The target was a DUF2829 domain-containing protein from Enterobacteriaceae: MDINYVYNTLENNPEMIGQREGSADFVTYEPDESEEGGVFVVNDMKGGMAPFEPSLDDLLADNWVCHA

The starting binder was a nanobody (VHH) of 124 residues: EVQLVESGGGVVQPGGSLRLSCAASGFTFGNYADYWYRQAAGIERELIASITTGGSTKYADSVKGRFTISRDNSENTMYLQMNSLRAEDTGLYYCVKELVERLRGRFILIDVHWGQGTLVTVSS

Predicted structure:
């Protein structure tokens, strides 16, 4: 699936994660009731977290999956 | 009409340095992310360096510590400084500019532009 599938899925199911097949990094969504909305966060296997700023490859990828 | 022109490629000895430039024209106002890709013969095109719209940089492990991406927004130019060059760095180097929109926490691809490439040859 593409990145828009990740955005929509996590916004509607904040307990899920988004991930590219074969990647150890994963994307979570932290909801917020403000006008800005929530934030997407990229997580590594060591507990590192940063705002999710997708690369061009992430934006063009079709191997996104979402799971609990 | 958006055009990207790479320059600075050439033949260099191992251990040498090159600085690639990418001049952009025809761009209008917007938030751009910038990339360098390379392609060696018989290999798929590889992302080697990026700058996000916010200025954060990332590098492929194969070039980390040796290559530096930068940009000068006042001149619509981005650069790749390549140090400690190796034979495996030989290839065609492409600059890429990506127009991105940020909407309610999402980053959305609006448009992407590719240069024609500049050849780098590291001869032993």

On the target, the site included one helical stretch bearing Tyr7, Asn8 and Glu11 and another bearing Leu56, Asp57, Leu59 and Leu60, with loop residues such as Glu36, Glu53 and Pro54. It thus mixed hydrophobic and acidic side chains. All structures and binding outcomes described here were predictions, with no measured affinities behind them. Each mutant was made from the best design so far and compared with it.

The first edit, Arg106→Tyr, replaced a binder CDR3 arginine that lay against target Tyr7, hydrogen-bonded to Asn8 and formed a salt bridge with Glu11. It was computed to be strongly unfavorable. The mutant could not be placed reliably on the target, plausibly because tyrosine lacked the positive charge to pair with Glu11.

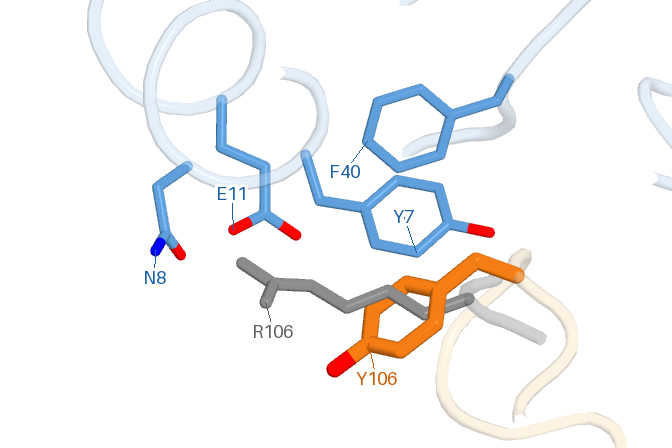
Arg106→Tyr is shown with the old side chain in gray, the new one in orange, and target Tyr7, Asn8, Glu11 and Phe40 in blue. These views use one predicted model apiece and draw its polar contacts as dashes; the description keeps to bonds found in a majority of the models.

Arg104→Val changed another CDR3 arginine, which hydrogen-bonded to the backbone of target Glu35. The edit was expected to hurt severely. No dependable binding geometry emerged. Valine could not supply that side-chain bond, and its branching close to the backbone may also have disturbed the loop.

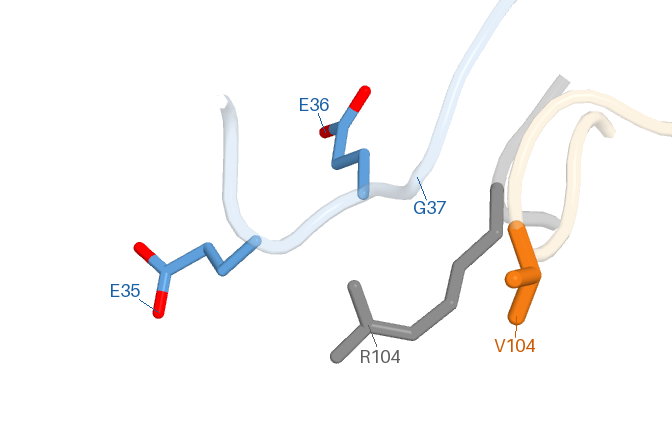
Arg104→Val is shown beside target Glu35, Glu36 and Gly37.

The double mutant Arg106→Gly/Leu109→Phe altered both the arginine engaging target Tyr7, Asn8 and Glu11 and a CDR3 leucine nestled against target Leu56, Leu59 and Leu60. The computed result was highly unfavorable, and the binder's position was uncertain. Losing the arginine's contacts, loosening the loop or crowding the leucines could each have contributed.

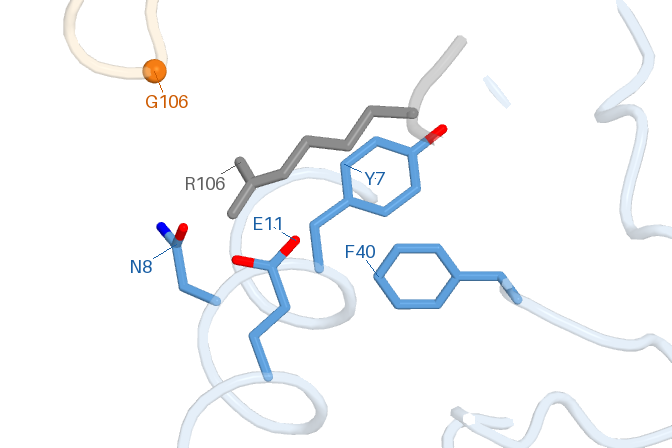
Arg106→Gly is shown near target Tyr7, Asn8, Glu11 and Phe40, with the mutant superimposed on the earlier design's pose.

In Phe107→Val, the original CDR3 residue rested on target Glu53 and Pro54 while its backbone hydrogen-bonded to Tyr7. This edit was computed to be favorable and was carried forward. Valine kept the backbone bond and the Pro54 contact, and binder Arg102 gained a salt bridge with target Glu53, perhaps because removing the ring made room. Elsewhere, binder Thr52 lost its hydrogen bond to Glu53, and binder Tyr35 lost its contact with target Ser55 and its bond to the Leu56 backbone.

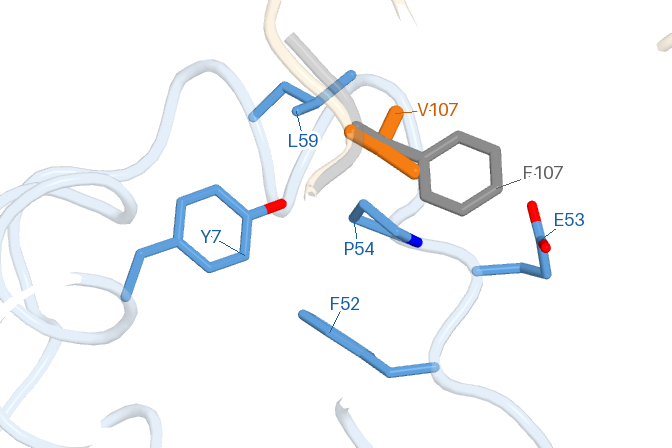
Phe107→Val is shown among target Tyr7, Phe52, Glu53, Pro54 and Leu59.

On this new background, Arg104→Tyr replaced an arginine that now only grazed target Glu36 and Gly38. The edit was computed to be neutral and was not kept. Tyrosine settled against Glu36, but that contact apparently added little.

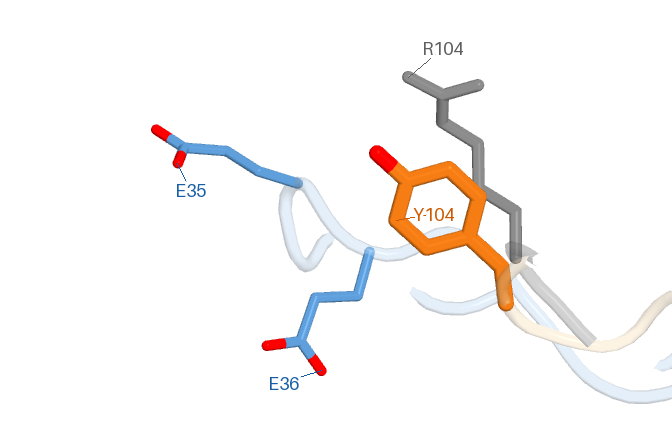
Arg104→Tyr is shown beside target Glu35 and Glu36.

Asp34→Ser/Glu98→Ile combined an edit in CDR1, where Asp34 had no persistent target contact, with one in CDR3, where Glu98 leaned on target Leu56. Together they were expected to hurt. Ser34 likewise made no stable contact, and Ile98 still met Leu56, so the contacts neither explained the decline nor assigned it to one edit.

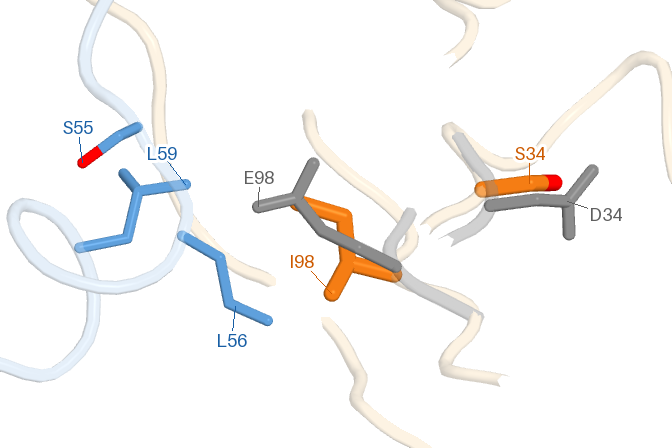
Asp34→Ser/Glu98→Ile is shown with target Ser55, Leu56 and Leu59.

Glu98→Leu changed only the glutamate lying against target Leu56. It was computed to be unfavorable, although leucine preserved that contact. Greater hydrophobicity was evidently not enough here, and a bulky branched side chain may have fitted less easily than the flexible glutamate.

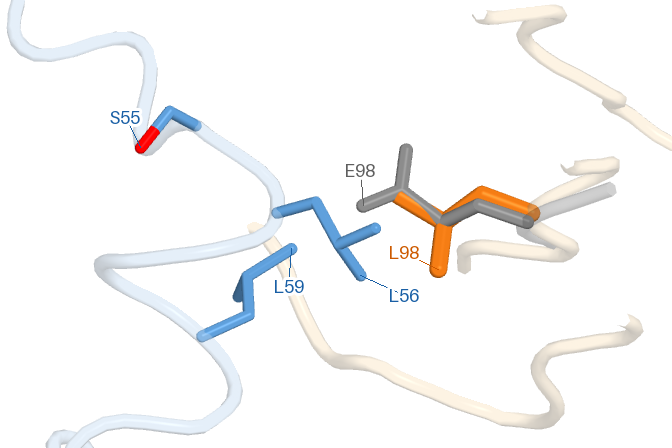
Glu98→Leu is shown facing target Ser55, Leu56 and Leu59.

Val107→Ile added one carbon to the residue that touched target Pro54 and bonded through its backbone to Tyr7. The addition was expected to hurt. Both interactions survived, and binder Val112 gained a contact with target Leu56. The contacts gave no clear cause, though limited room at position 107 would agree with valine's advantage over phenylalanine.

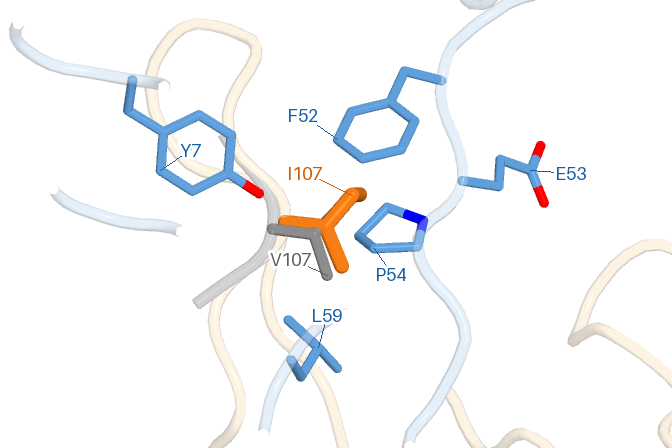
Val107→Ile is shown among target Tyr7, Phe52, Glu53, Pro54 and Leu59.

Gly30→Ser/Val100→Ile replaced a CDR1 glycine with no lasting target contact and a CDR3 valine that just brushed target Leu59. The pair was computed to be favorable, and both edits joined Val107 in the best design so far. Contacts at the edited positions hardly changed, but binder Arg45 gained a salt bridge with target Asp57, and binder Arg104 regained its bond to the backbone of target Glu35. The benefit may have been indirect and could not be credited to either edit alone.

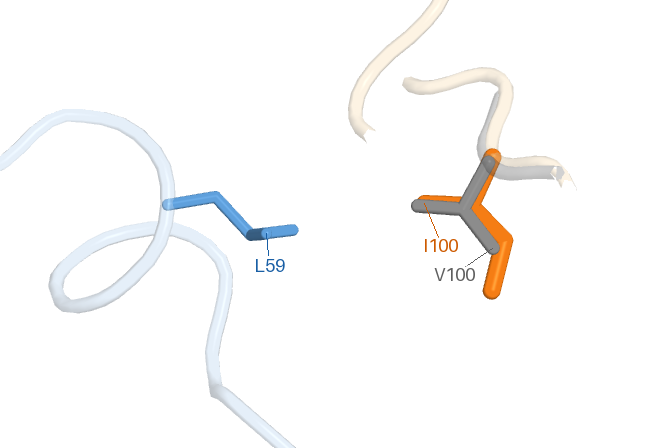
Val100→Ile is shown next to target Leu59.

Glu98→Ala shortened the side chain resting on target Leu56 to a methyl group. This edit was expected to help and was retained. Alanine still touched Leu56, while binder Ile100 now packed against target Leu59 and binder Leu109 against Leu56. The recently gained polar contacts of binder Arg45 and Arg104 disappeared. A small residue probably let its neighbors close around the target's leucines, which leucine at position 98 had not achieved despite also removing the charge.

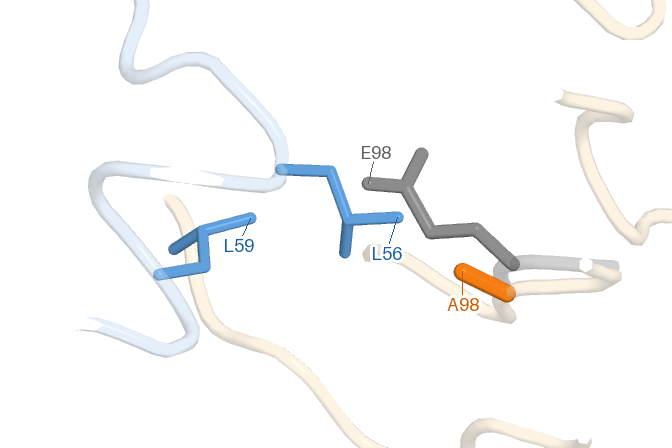
Glu98→Ala is shown facing target Leu56 and Leu59.

Next came Arg104→Asn, at a position now in only glancing contact with target Glu36. Predicted binding was essentially unchanged, and arginine stayed. Asparagine made no consistent contact. Together with the tyrosine mutant, this suggested that the earlier penalty for valine reflected either its shape or a greater reliance on Arg104 in the starting design.

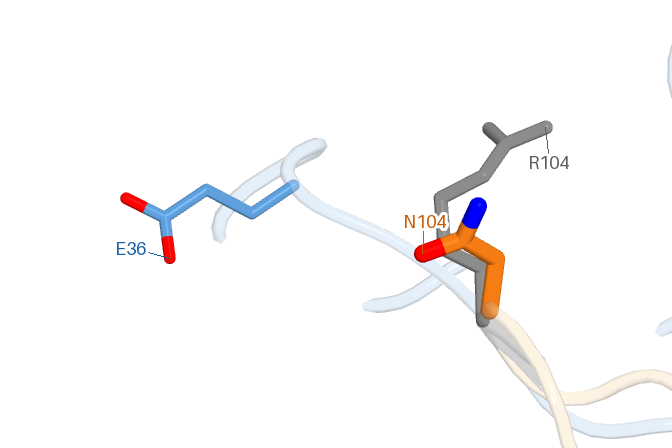
Arg104→Asn is shown beside target Glu36.

Tyr35→Pro exchanged a CDR1 aromatic residue that lay against target Leu56. The mutant was computed to be very unfavorable. Proline had no steady hold on the target, and binder Ala98 and Ile100 lost their contacts with target Leu56 and Leu59, although binder Val96 and Val112 now reached Leu56. Removing the aromatic ring and constraining the backbone probably rearranged the packing across this patch.

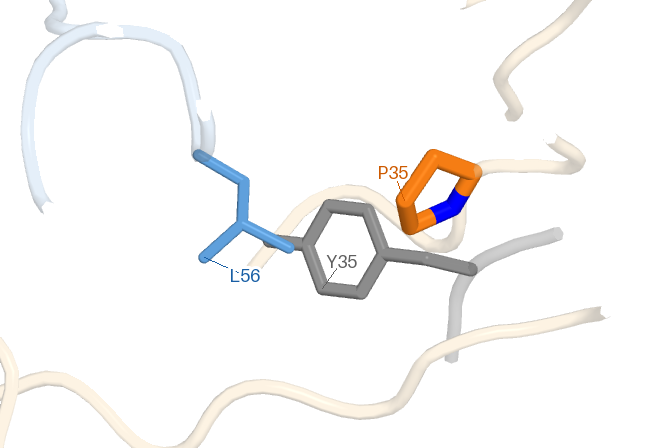
Tyr35→Pro is shown next to target Leu56.

Ile108→Val trimmed a CDR3 side chain that only skimmed target Asn4, Tyr7 and Leu59. It was expected to make little difference and was not adopted. Valine made the same faint contacts, suggesting that the extra carbon contributed little.

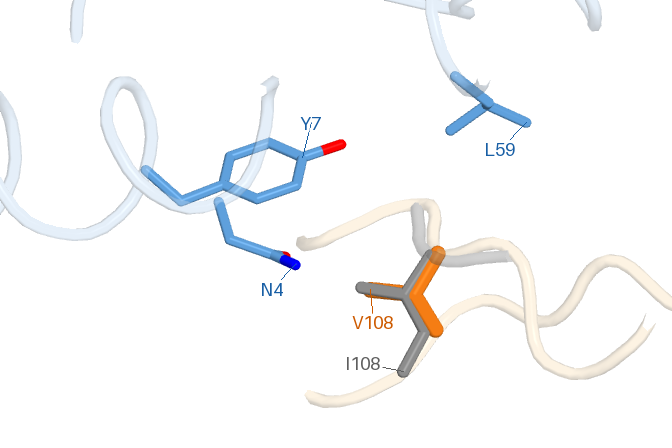
Ile108→Val is shown near target Asn4, Tyr7 and Leu59.

With Arg106→Ser, a short polar residue replaced the arginine that spanned target Tyr7, Asn8 and Glu11. The edit was expected to hurt greatly. Serine still touched Tyr7, but the hydrogen bond to Asn8 and the salt bridge with Glu11 were gone. In line with the earlier mutants at this position, arginine's reach and charge appeared to be what mattered.

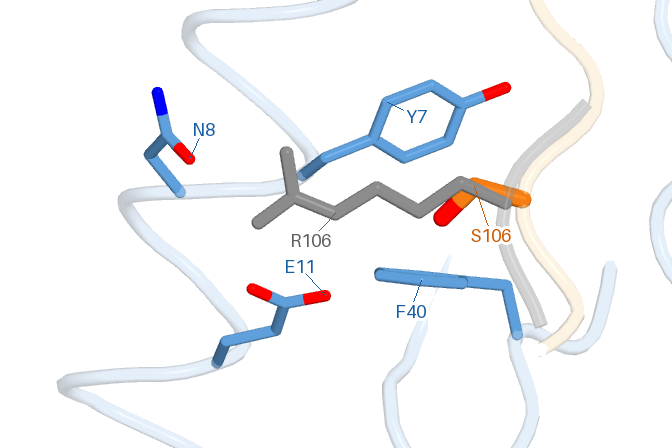
Arg106→Ser is shown with target Tyr7, Asn8, Glu11 and Phe40.

Ala33→Gly/Ala98→Val changed a CDR1 alanine without regular target contact and the CDR3 alanine adjoining target Leu56. The combination was computed to be unfavorable. Val98 still met Leu56, but binder Tyr37, Ile100 and Leu109 lost their packing against target Asp57, Leu59 and Leu56, respectively. Added bulk at position 98 may have held the surfaces apart, although an effect of the glycine could not be excluded.

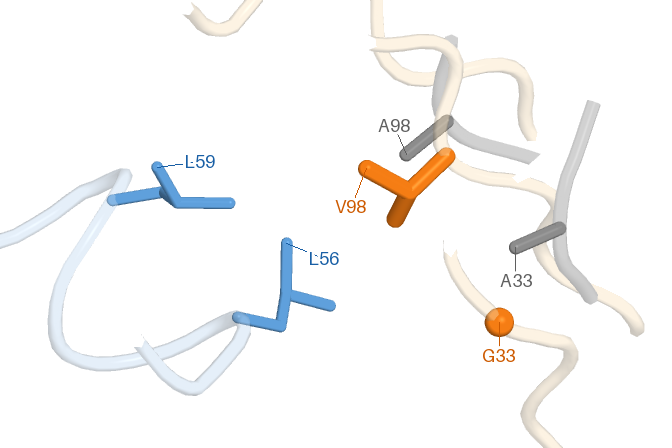
Ala33→Gly/Ala98→Val is shown with target Leu56 and Leu59.

Val107→Leu lengthened the residue that sat on target Pro54 and made a backbone hydrogen bond to Tyr7. This change was expected to hurt. Leucine kept both interactions, so no lost contact accounted for the result. Like isoleucine and phenylalanine, it may have been too large for a comfortable fit.

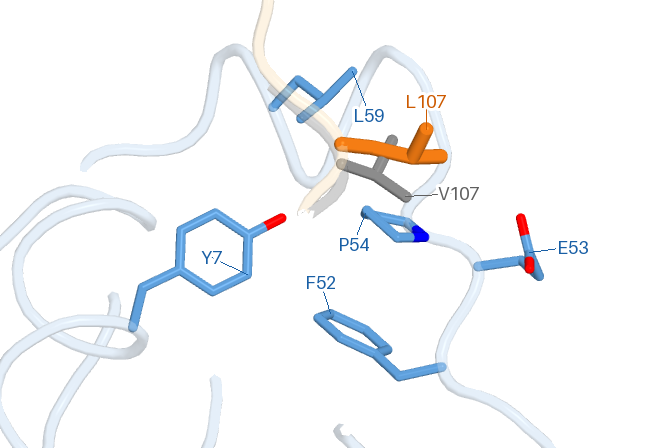
Val107→Leu is shown among target Tyr7, Phe52, Glu53, Pro54 and Leu59.

The best design overall carried Gly30→Ser/Glu98→Ala/Val100→Ile/Phe107→Val. It was computed to be far more favorable than the starting nanobody, and its interface was predicted with moderate confidence.

Its sequence was: EVQLVESGGGVVQPGGSLRLSCAASGFTFSNYADYWYRQAAGIERELIASITTGGSTKYADSVKGRFTISRDNSENTMYLQMNSLRAEDTGLYYCVKALIERLRGRVILIDVHWGQGTLVTVSS

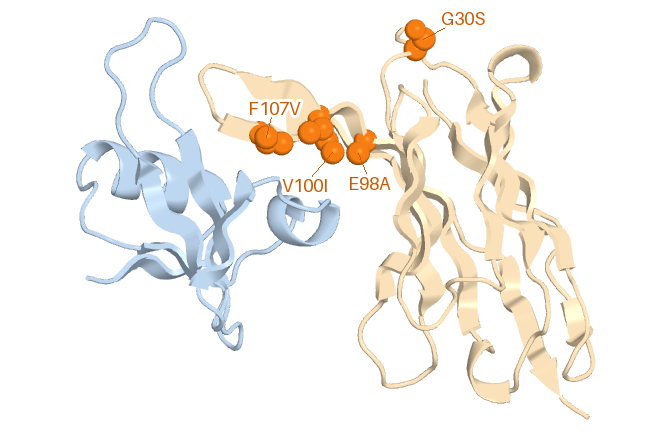
The final complex is shown with the target in pale blue, the binder in pale orange, and side chains that differ from the start as orange spheres.

Against this target, the predictions favored a binder that combined a charged anchor with close hydrophobic packing. The anchor was binder Arg106, whose long, positive side chain engaged target Tyr7, Asn8 and Glu11. Beside it, a compact valine at position 107 best suited the contact with target Pro54 while bonding through its backbone to Tyr7. Binder Tyr35, Tyr37, Ala98, Ile100 and Leu109 covered the target's Leu56, Leu59 and Leu60 with aromatic and aliphatic groups, with a small residue preferred at position 98. Binder Tyr37 also hydrogen-bonded to target Asp57, and binder Arg102 paired with target Glu53.

The predictions argued against replacing Arg106, putting proline at position 35, exceeding valine's size at 107, or placing branched hydrophobic residues at 98. Position 108 tolerated valine, and position 104 accepted tyrosine or asparagine in later designs, although valine there was strongly disfavored in the starting one. At positions 98 and 107, the smallest side chain tried gave the best predicted binding.